The target was a YCII-related domain-containing protein, and the sequence used here may represent a single domain of it.

Target sequence: MTEYLVLLPSPEARYATATDQEKQDLHTAHTEFVQLLAERGHKMTGGAQLTPSPMARVVRGTSLDDVTLTDGPFAESAEQVAGYYLVESDDVEDLARVCGRLLATPFHPAVEIRPTVGM

The binding site lay mainly along one target helix and extended onto neighbouring strands. The starting design was a helical minibinder of 64 residues.

Starting sequence: NDRTLESIRRAIRTVENGTVDVPQYEFLYNLYEEQLEEVSDPEFKEEMEELIDEMKEALERAAQ

Co-folded model of the target and the binder:
Amino acid sequence: MTEYLVLLPSPEARYATATDQEKQDLHTAHTEFVQLLAERGHKMTGGAQLTPSPMARVVRGTSLDDVTLTDGPFAESAEQVAGYYLVESDDVEDLARVCGRLLATPFHPAVEIRPTVGM
Amino acid sequence: NDRTLESIRRAIRTVENGTVDVPQYEFLYNLYEEQLEEVSDPEFKEEMEELIDEMKEALERAAQ
Repeated sequence: MTEYLVLLPSPEARYATATDQEKQDLHTAHTEFVQLLAERGHKMTGGAQLTPSPMARVVRGTSLDDVTLTDGPFAESAEQVAGYYLVESDDVEDLARVCGRLLATPFHPAVEIRPTVGM
Repeated sequence: NDRTLESIRRAIRTVENGTVDVPQYEFLYNLYEEQLEEVSDPEFKEEMEELIDEMKEALERAAQ
């Protein structure tokens, strides 16, 4: 199996206006996504929801002795990474189809799937 | 709301029949716990709590 990072960009402004029902539907979409992964032979090995982008810190500098931190995301954008999954799969095309469950919500206009390299 | 309750029932069935492994099931359990904290309707919350308790029992059985 190949390991993939499944990256979830999201329009943070849209989520800020989400109704309680839309938030419940989003939760259900994610739980169904995880169930579909397992049922179709993909193995989720990790995942998390991220805090909003103002809580991000960007580290810049040249060395251990030359480090600066700034608050906010690496890049200003209407869409910011809201979460991720790590998924082992033998069939990336089917993995992409399973990601369709997340695309069926207003909060994930796209999903990025990228294979990881070993460490 | 009915879709959420049915998805929980499905998760319980899939761990019991071995389709979902314990780490994936535990991840699902934690997601439903987070969702429950945001539920405001008391009837739906109670129904969801009952199913989440069943998930916890199934998790404990699968983890043995």

All structures and binding effects described here were computed, and none was measured.

In the starting model, the binder's first helix formed salt bridges from R3 to target E32 and from R10 to target E39. Its second helix laid F27, L28, L31 and Y32 over a surface that included target T31, V34, Q35 and M44.

## Variant 1: Q24->W

Binder Q24, in the second helix, rested against target M44 and was changed to tryptophan. The variant ranked worse than the starting design, which remained the running best. No reliable pose emerged, so the contacts offered no explanation, although the bulky indole may have been hard to accommodate.

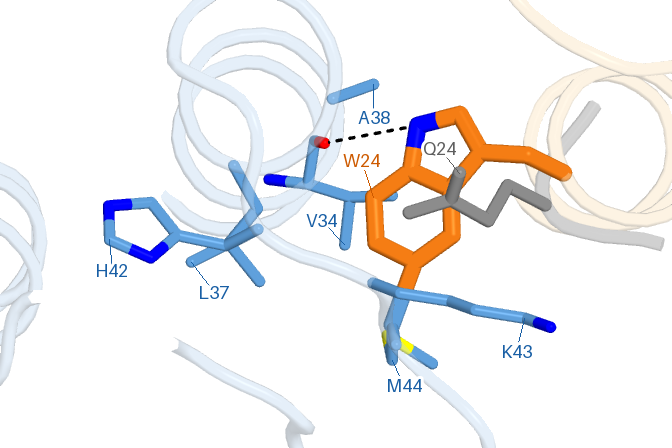
Q24->W with target V34, L37, A38, H42, K43 and M44; in the close-ups the old side chain is gray, the new one orange and the target residues blue. Here and below, any dashes link polar atoms that lie close in one sampled model; the text follows the consensus of the predictions, so the two can differ.

## Variant 2: S7->M

In the first helix, methionine replaced S7, whose only contact was a backbone hydrogen bond with target Q35. Predicted binding became far stronger, and the edit was carried forward. M7 kept that bond and also packed against target E32 and Q35. Its long, flexible side chain probably covered the methylene groups of these polar residues, which serine was too short to do.

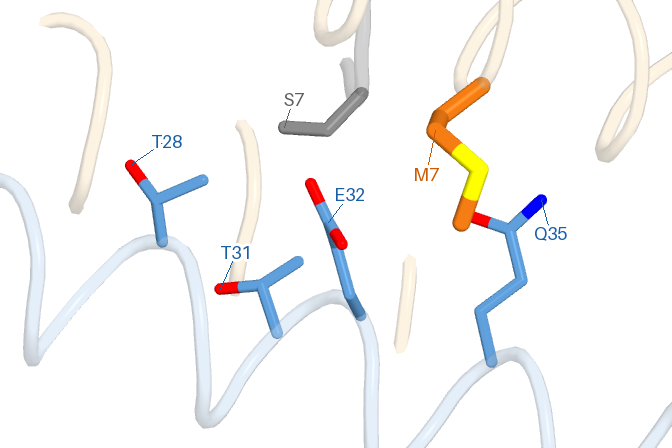
S7->M beside target T28, T31, E32 and Q35.

## Variant 3: R10->Y

One turn further along, R10 lay against target E39 and formed a salt bridge with it. Changing it to tyrosine was strongly disfavored by the calculation, and arginine stayed. The binder could no longer be placed with confidence. Loss of the charge pair was a plausible cause, since a neutral phenol cannot balance a carboxylate as arginine does.

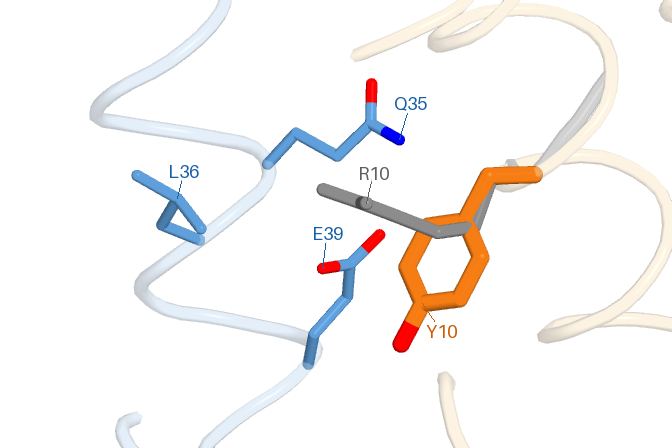
R10->Y, laid onto the earlier design's pose, with target Q35, L36 and E39.

## Variant 4: V22->L

Binder V22, early in the second helix, had no persistent contact with the target and was enlarged to leucine. This variant ranked worse and was set aside. L22 was likewise out of steady contact, but binder V20 lost its packing against target A38 and E39, and binder Q24 against target A38. The edit may have acted indirectly, by shifting the neighbouring loop and the start of the helix.

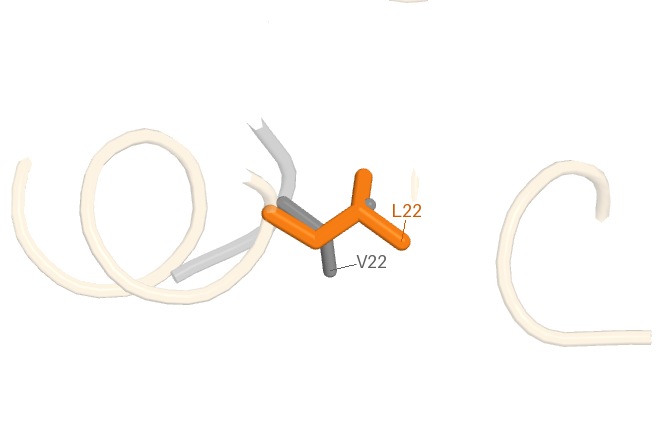
V22->L, with no target residue near enough to be drawn.

## Variant 5: Y32->L

Leucine was substituted for Y32, a second-helix residue that covered target T31 and hydrogen-bonded to target Q35. The edit was predicted to destabilize the complex greatly and was not kept. L32 still met target T31, but the hydrogen bond was gone, and binder V20 lost contact with target A38 and E39. Aliphatic packing apparently could not stand in for a ring bearing a hydroxyl group.

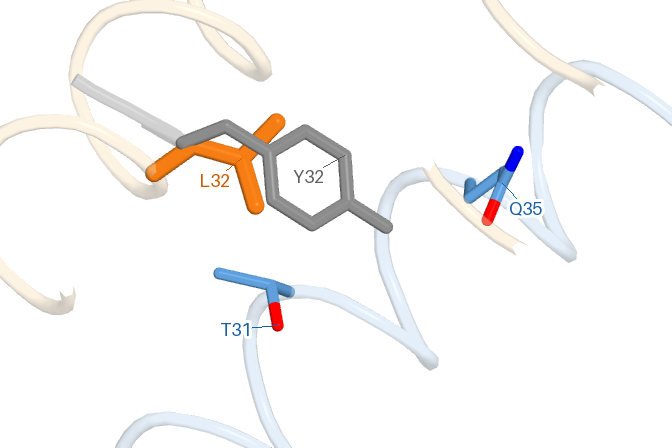
Y32->L next to target T31 and Q35.

## Variant 6: M7->N

Binder M7, which lay across target E32 and Q35, was changed to asparagine. Predicted binding was weaker, so methionine remained. N7 retained the backbone bond to target Q35 and added a hydrogen bond to target E32, but gave up the packing on both. An exposed hydrogen bond must compete with water, and it probably repaid less than the lost nonpolar contact had provided.

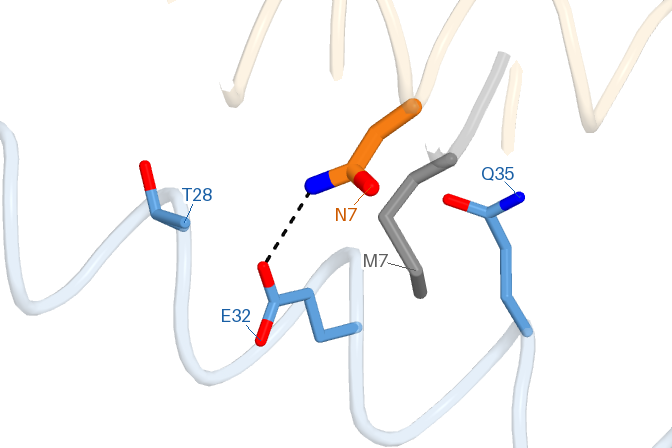
M7->N with target T28, E32 and Q35.

## Variant 7: L28->I

In the middle of the second helix, L28 contacted target V34 and Q35 and was exchanged for its isomer, isoleucine. The calculation favored this variant, which became the running best. I28 touched the same two residues, while binder Q24 gained a hydrogen bond to the backbone of target H42 and binder Y25 settled against target A38. Binder V20 lost its packing. Branching closer to the backbone may have adjusted how the helix sat on the target.

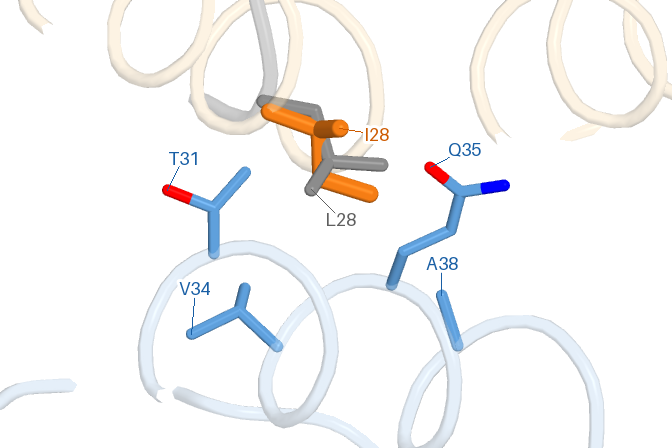
L28->I among target T31, V34, Q35 and A38.

## Variant 8: Y32->T

Binder Y32, still packed against target T31 and bonded to target Q35, was shortened to threonine. The result ranked far worse and was discarded. T32 only grazed target T31 and made no bond to target Q35, and the hydrogen bonds from binder M7 and Q24 were also lost. Threonine has a hydroxyl, but it presumably sat too near the backbone to do the work of tyrosine's.

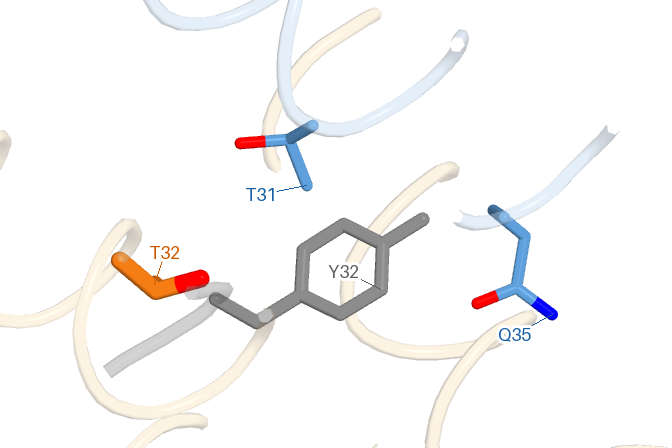
Y32->T with target T31 and Q35.

## Variant 9: M7->T

Threonine next replaced binder M7, which packed against target E32 and Q35. Predicted binding was much weaker, and the running best was unchanged. T7 preserved only the backbone hydrogen bond, and elsewhere the salt bridge from binder D21 to target K43 disappeared. Together with serine and asparagine, this suggested that short polar side chains could not supply the packing this position needed.

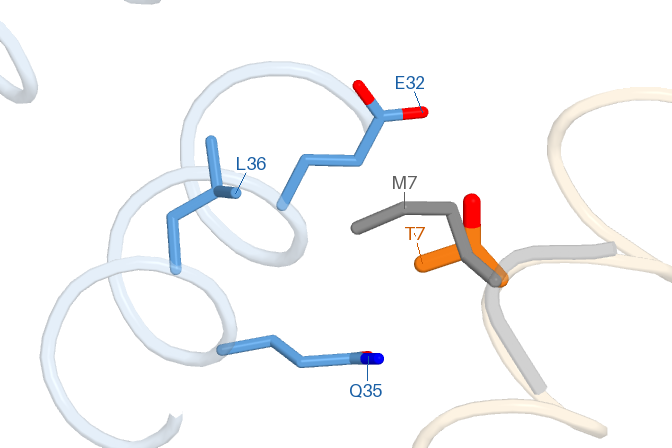
M7->T near target E32, Q35 and L36.

## Variant 10: Q35->E

The binder's own Q35, in the second helix, hydrogen-bonded to target T28 and T31 and packed against the former. With glutamate in its place the ranking was essentially unchanged, and glutamine was retained. E35 preserved these contacts and also touched target H27. The two side chains are similar in shape and both accept hydrogen bonds from threonine, which probably made them interchangeable.

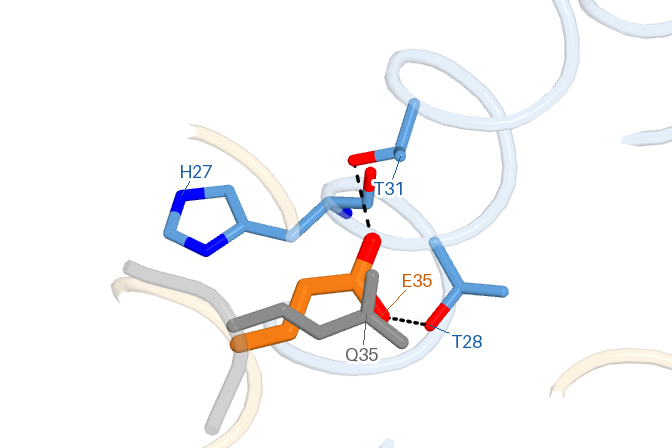
Binder Q35->E with target H27, T28 and T31.

## Variant 11: Q35->W

The same binder glutamine, with its bonds to target T28 and T31, was then changed to tryptophan. The calculation strongly disfavored the edit, and it was dropped. W35 lay against both threonines but bonded to neither. A larger nonpolar surface thus seemed a poor exchange for polar partners to their hydroxyl groups.

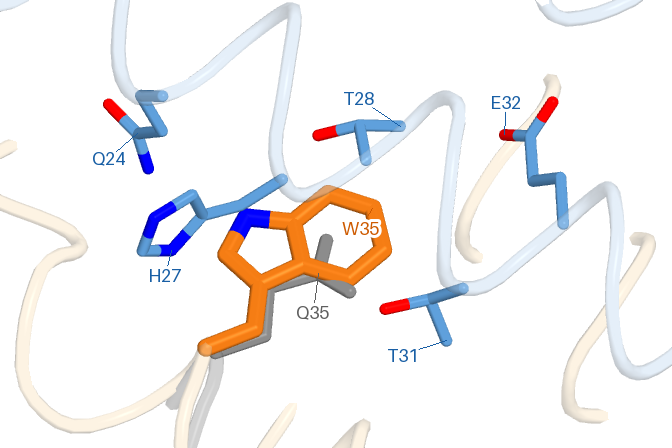
Binder Q35->W with target Q24, H27, T28, T31 and E32.

## Variant 12: R10->H/I28->T

This variant altered both R10, the salt-bridge partner of target E39, and I28, which contacted target V34 and Q35. It ranked far worse, and neither edit was kept. The model gave no dependable pose. Histidine is shorter than arginine and mostly uncharged, and threonine is smaller and more polar than isoleucine, so either edit or both could have been responsible.

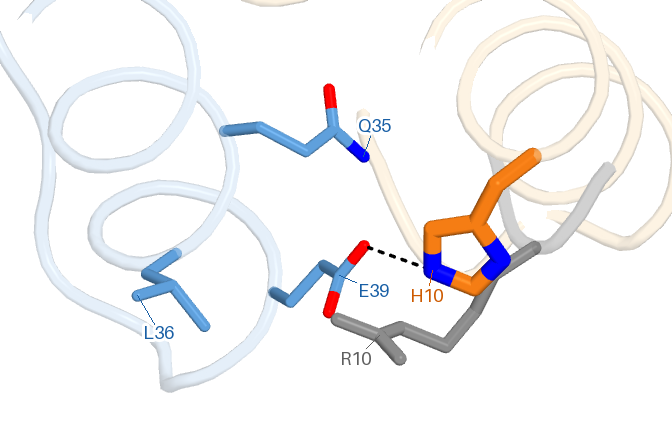
The R10->H edit with target Q35, L36 and E39.

## Variant 13: Y32->W

Tryptophan took the place of binder Y32, the partner of target T31 and Q35. Predicted binding weakened, and tyrosine stayed. W32 kept the packing on target T31 without the hydrogen bond to target Q35. The penalty was milder than for leucine or threonine, suggesting that an aromatic ring supplied part of tyrosine's contribution and its well-placed hydroxyl another part.

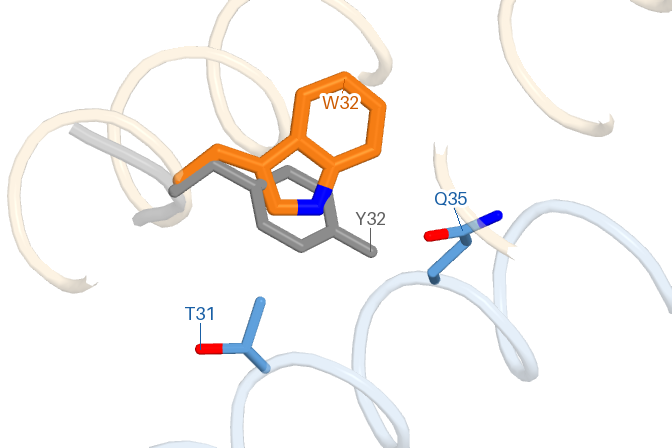
Y32->W beside target T31 and Q35.

## Variant 14: R3->L/E38->D

Binder R3 packed against target E32 and formed a salt bridge with it, while lying near the like-charged target R101. Binder E38, late in the second helix, touched target Q24 and H27 and hydrogen-bonded to the histidine. Changing them to leucine and aspartate, respectively, was predicted to destabilize the complex, and the pair was rejected. L3 merely brushed target E32, as D38 did target Q24. Either loss of contact could have mattered, and a new hydrogen bond from binder T4 to target E32 apparently did not compensate.

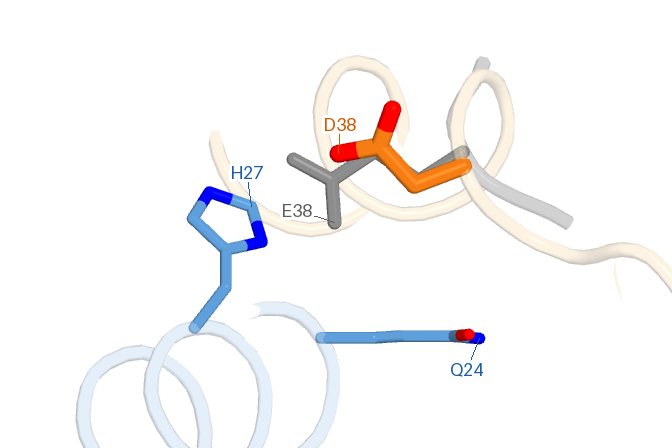
The E38->D edit with target Q24 and H27.

## Variant 15: F27->V

Binder F27, which reached from the second helix to target V34 and M44, was reduced to valine. The variant ranked about level with the running best, which kept phenylalanine. V27 made only glancing contact with target M44. The ring's packing may therefore have contributed less than its size suggested.

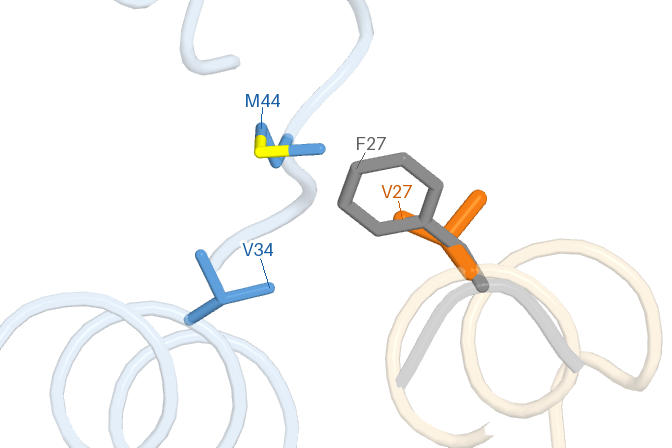
F27->V with target V34 and M44.

## Variant 16: Y32->L/E38->D

Two earlier edits were combined, at binder Y32, which contacted target T31 and Q35, and binder E38, which contacted target Q24 and H27. The combination was disfavored by the calculation and was not adopted. L32 kept only the packing on target T31, and D38 made only a backbone hydrogen bond with target Q24. The missing tyrosine probably contributed again. The penalty was smaller than for Y32->L alone, but the running best had changed in between, so the difference could not be assigned to aspartate.

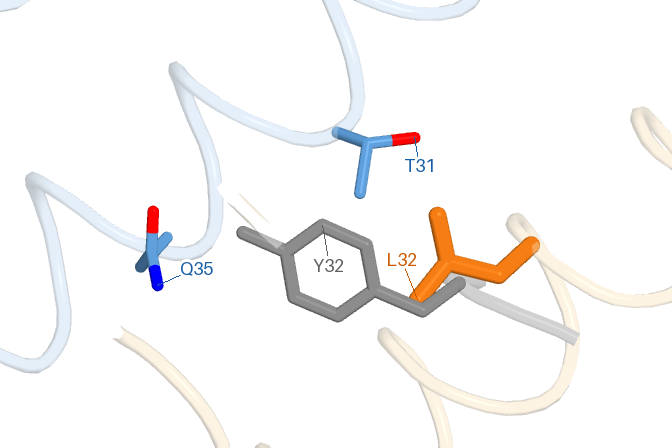
The Y32->L edit with target T31 and Q35.

## Variant 17: R3->H

Binder R3, paired with target E32 and close to target R101, was changed to histidine. Predicted binding hardly moved, and arginine was retained. H3 formed a hydrogen bond to target E32 in place of the salt bridge. That bond, together with relief of the repulsion from target R101, may have offset the lost charge pair.

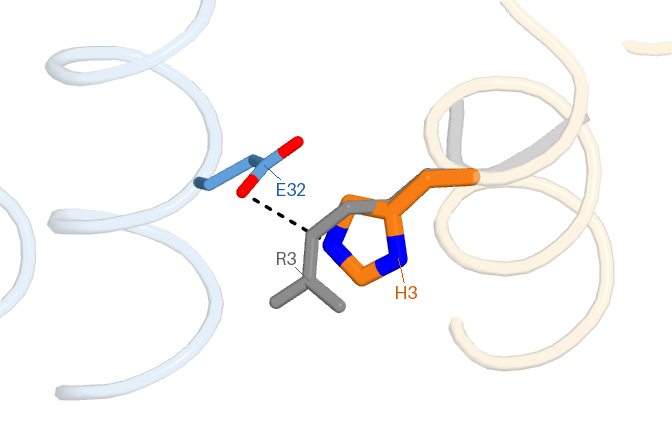
R3->H beside target E32.

## Variant 18: E38->G/M55->F

Glycine replaced binder E38, which packed against target Q24 and H27 and bonded to the latter. Phenylalanine replaced M55, a third-helix residue with no lasting target contact. The pair was predicted to stabilize the complex, and both edits were carried forward. G38 scarcely reached target Q24 and F55 stayed off the interface, while binder Q35 gained a backbone hydrogen bond with target Q24. These contacts did not readily explain the gain. Altered packing within the binder or a closer approach of its second helix was possible, but neither edit was tested alone.

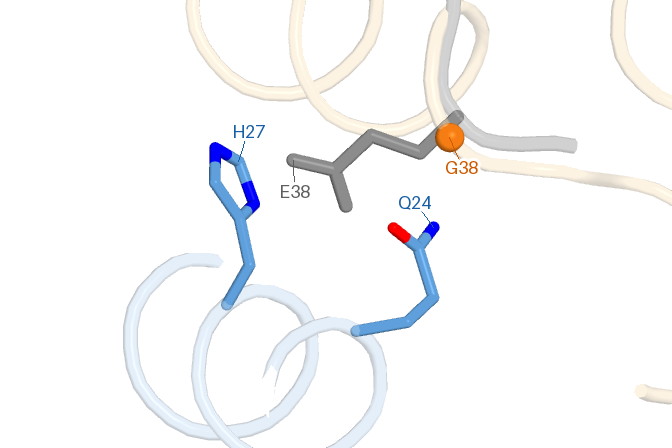
The E38->G edit with target Q24 and H27.

## The final design and what the target favored

The best design overall was variant 18, which carried S7->M/L28->I/E38->G/M55->F. It ranked far better than the starting design, and its interface was predicted with confidence.

Final sequence: NDRTLEMIRRAIRTVENGTVDVPQYEFIYNLYEEQLEGVSDPEFKEEMEELIDEFKEALERAAQ

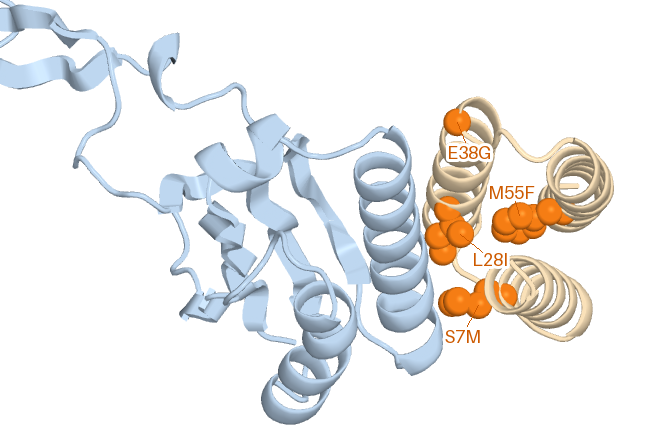
The whole final complex, with the target pale blue, the binder pale orange and the side chains that differ from the start as orange spheres.

The predictions favored a binder that packed closely along a largely polar target helix while satisfying its hydrogen-bonding groups. On the binder's first helix, this meant a long nonpolar side chain at position 7, where methionine finally covered target E32, Q35 and L36, and arginine at position 10 opposite target E39. On the second helix, it meant isoleucine in preference to leucine at position 28, tyrosine at 32 to cover target T31 and bond to target Q35, and glutamine or glutamate at 35 to bond to target T28.

The calculation was more tolerant at the edges of the site. Binder position 3 accepted arginine or histidine as a partner for target E32, and position 27 accepted valine as well as phenylalanine. Glycine at 38 and phenylalanine at 55 were supported only as a pair. The predictions argued against short polar residues at binder position 7, removal of the charge at 10, replacement of the tyrosine at 32, and tryptophan at 24 or 35. They also disfavored leucine at 22, a sign that a residue need not touch the target to influence the modelled interface.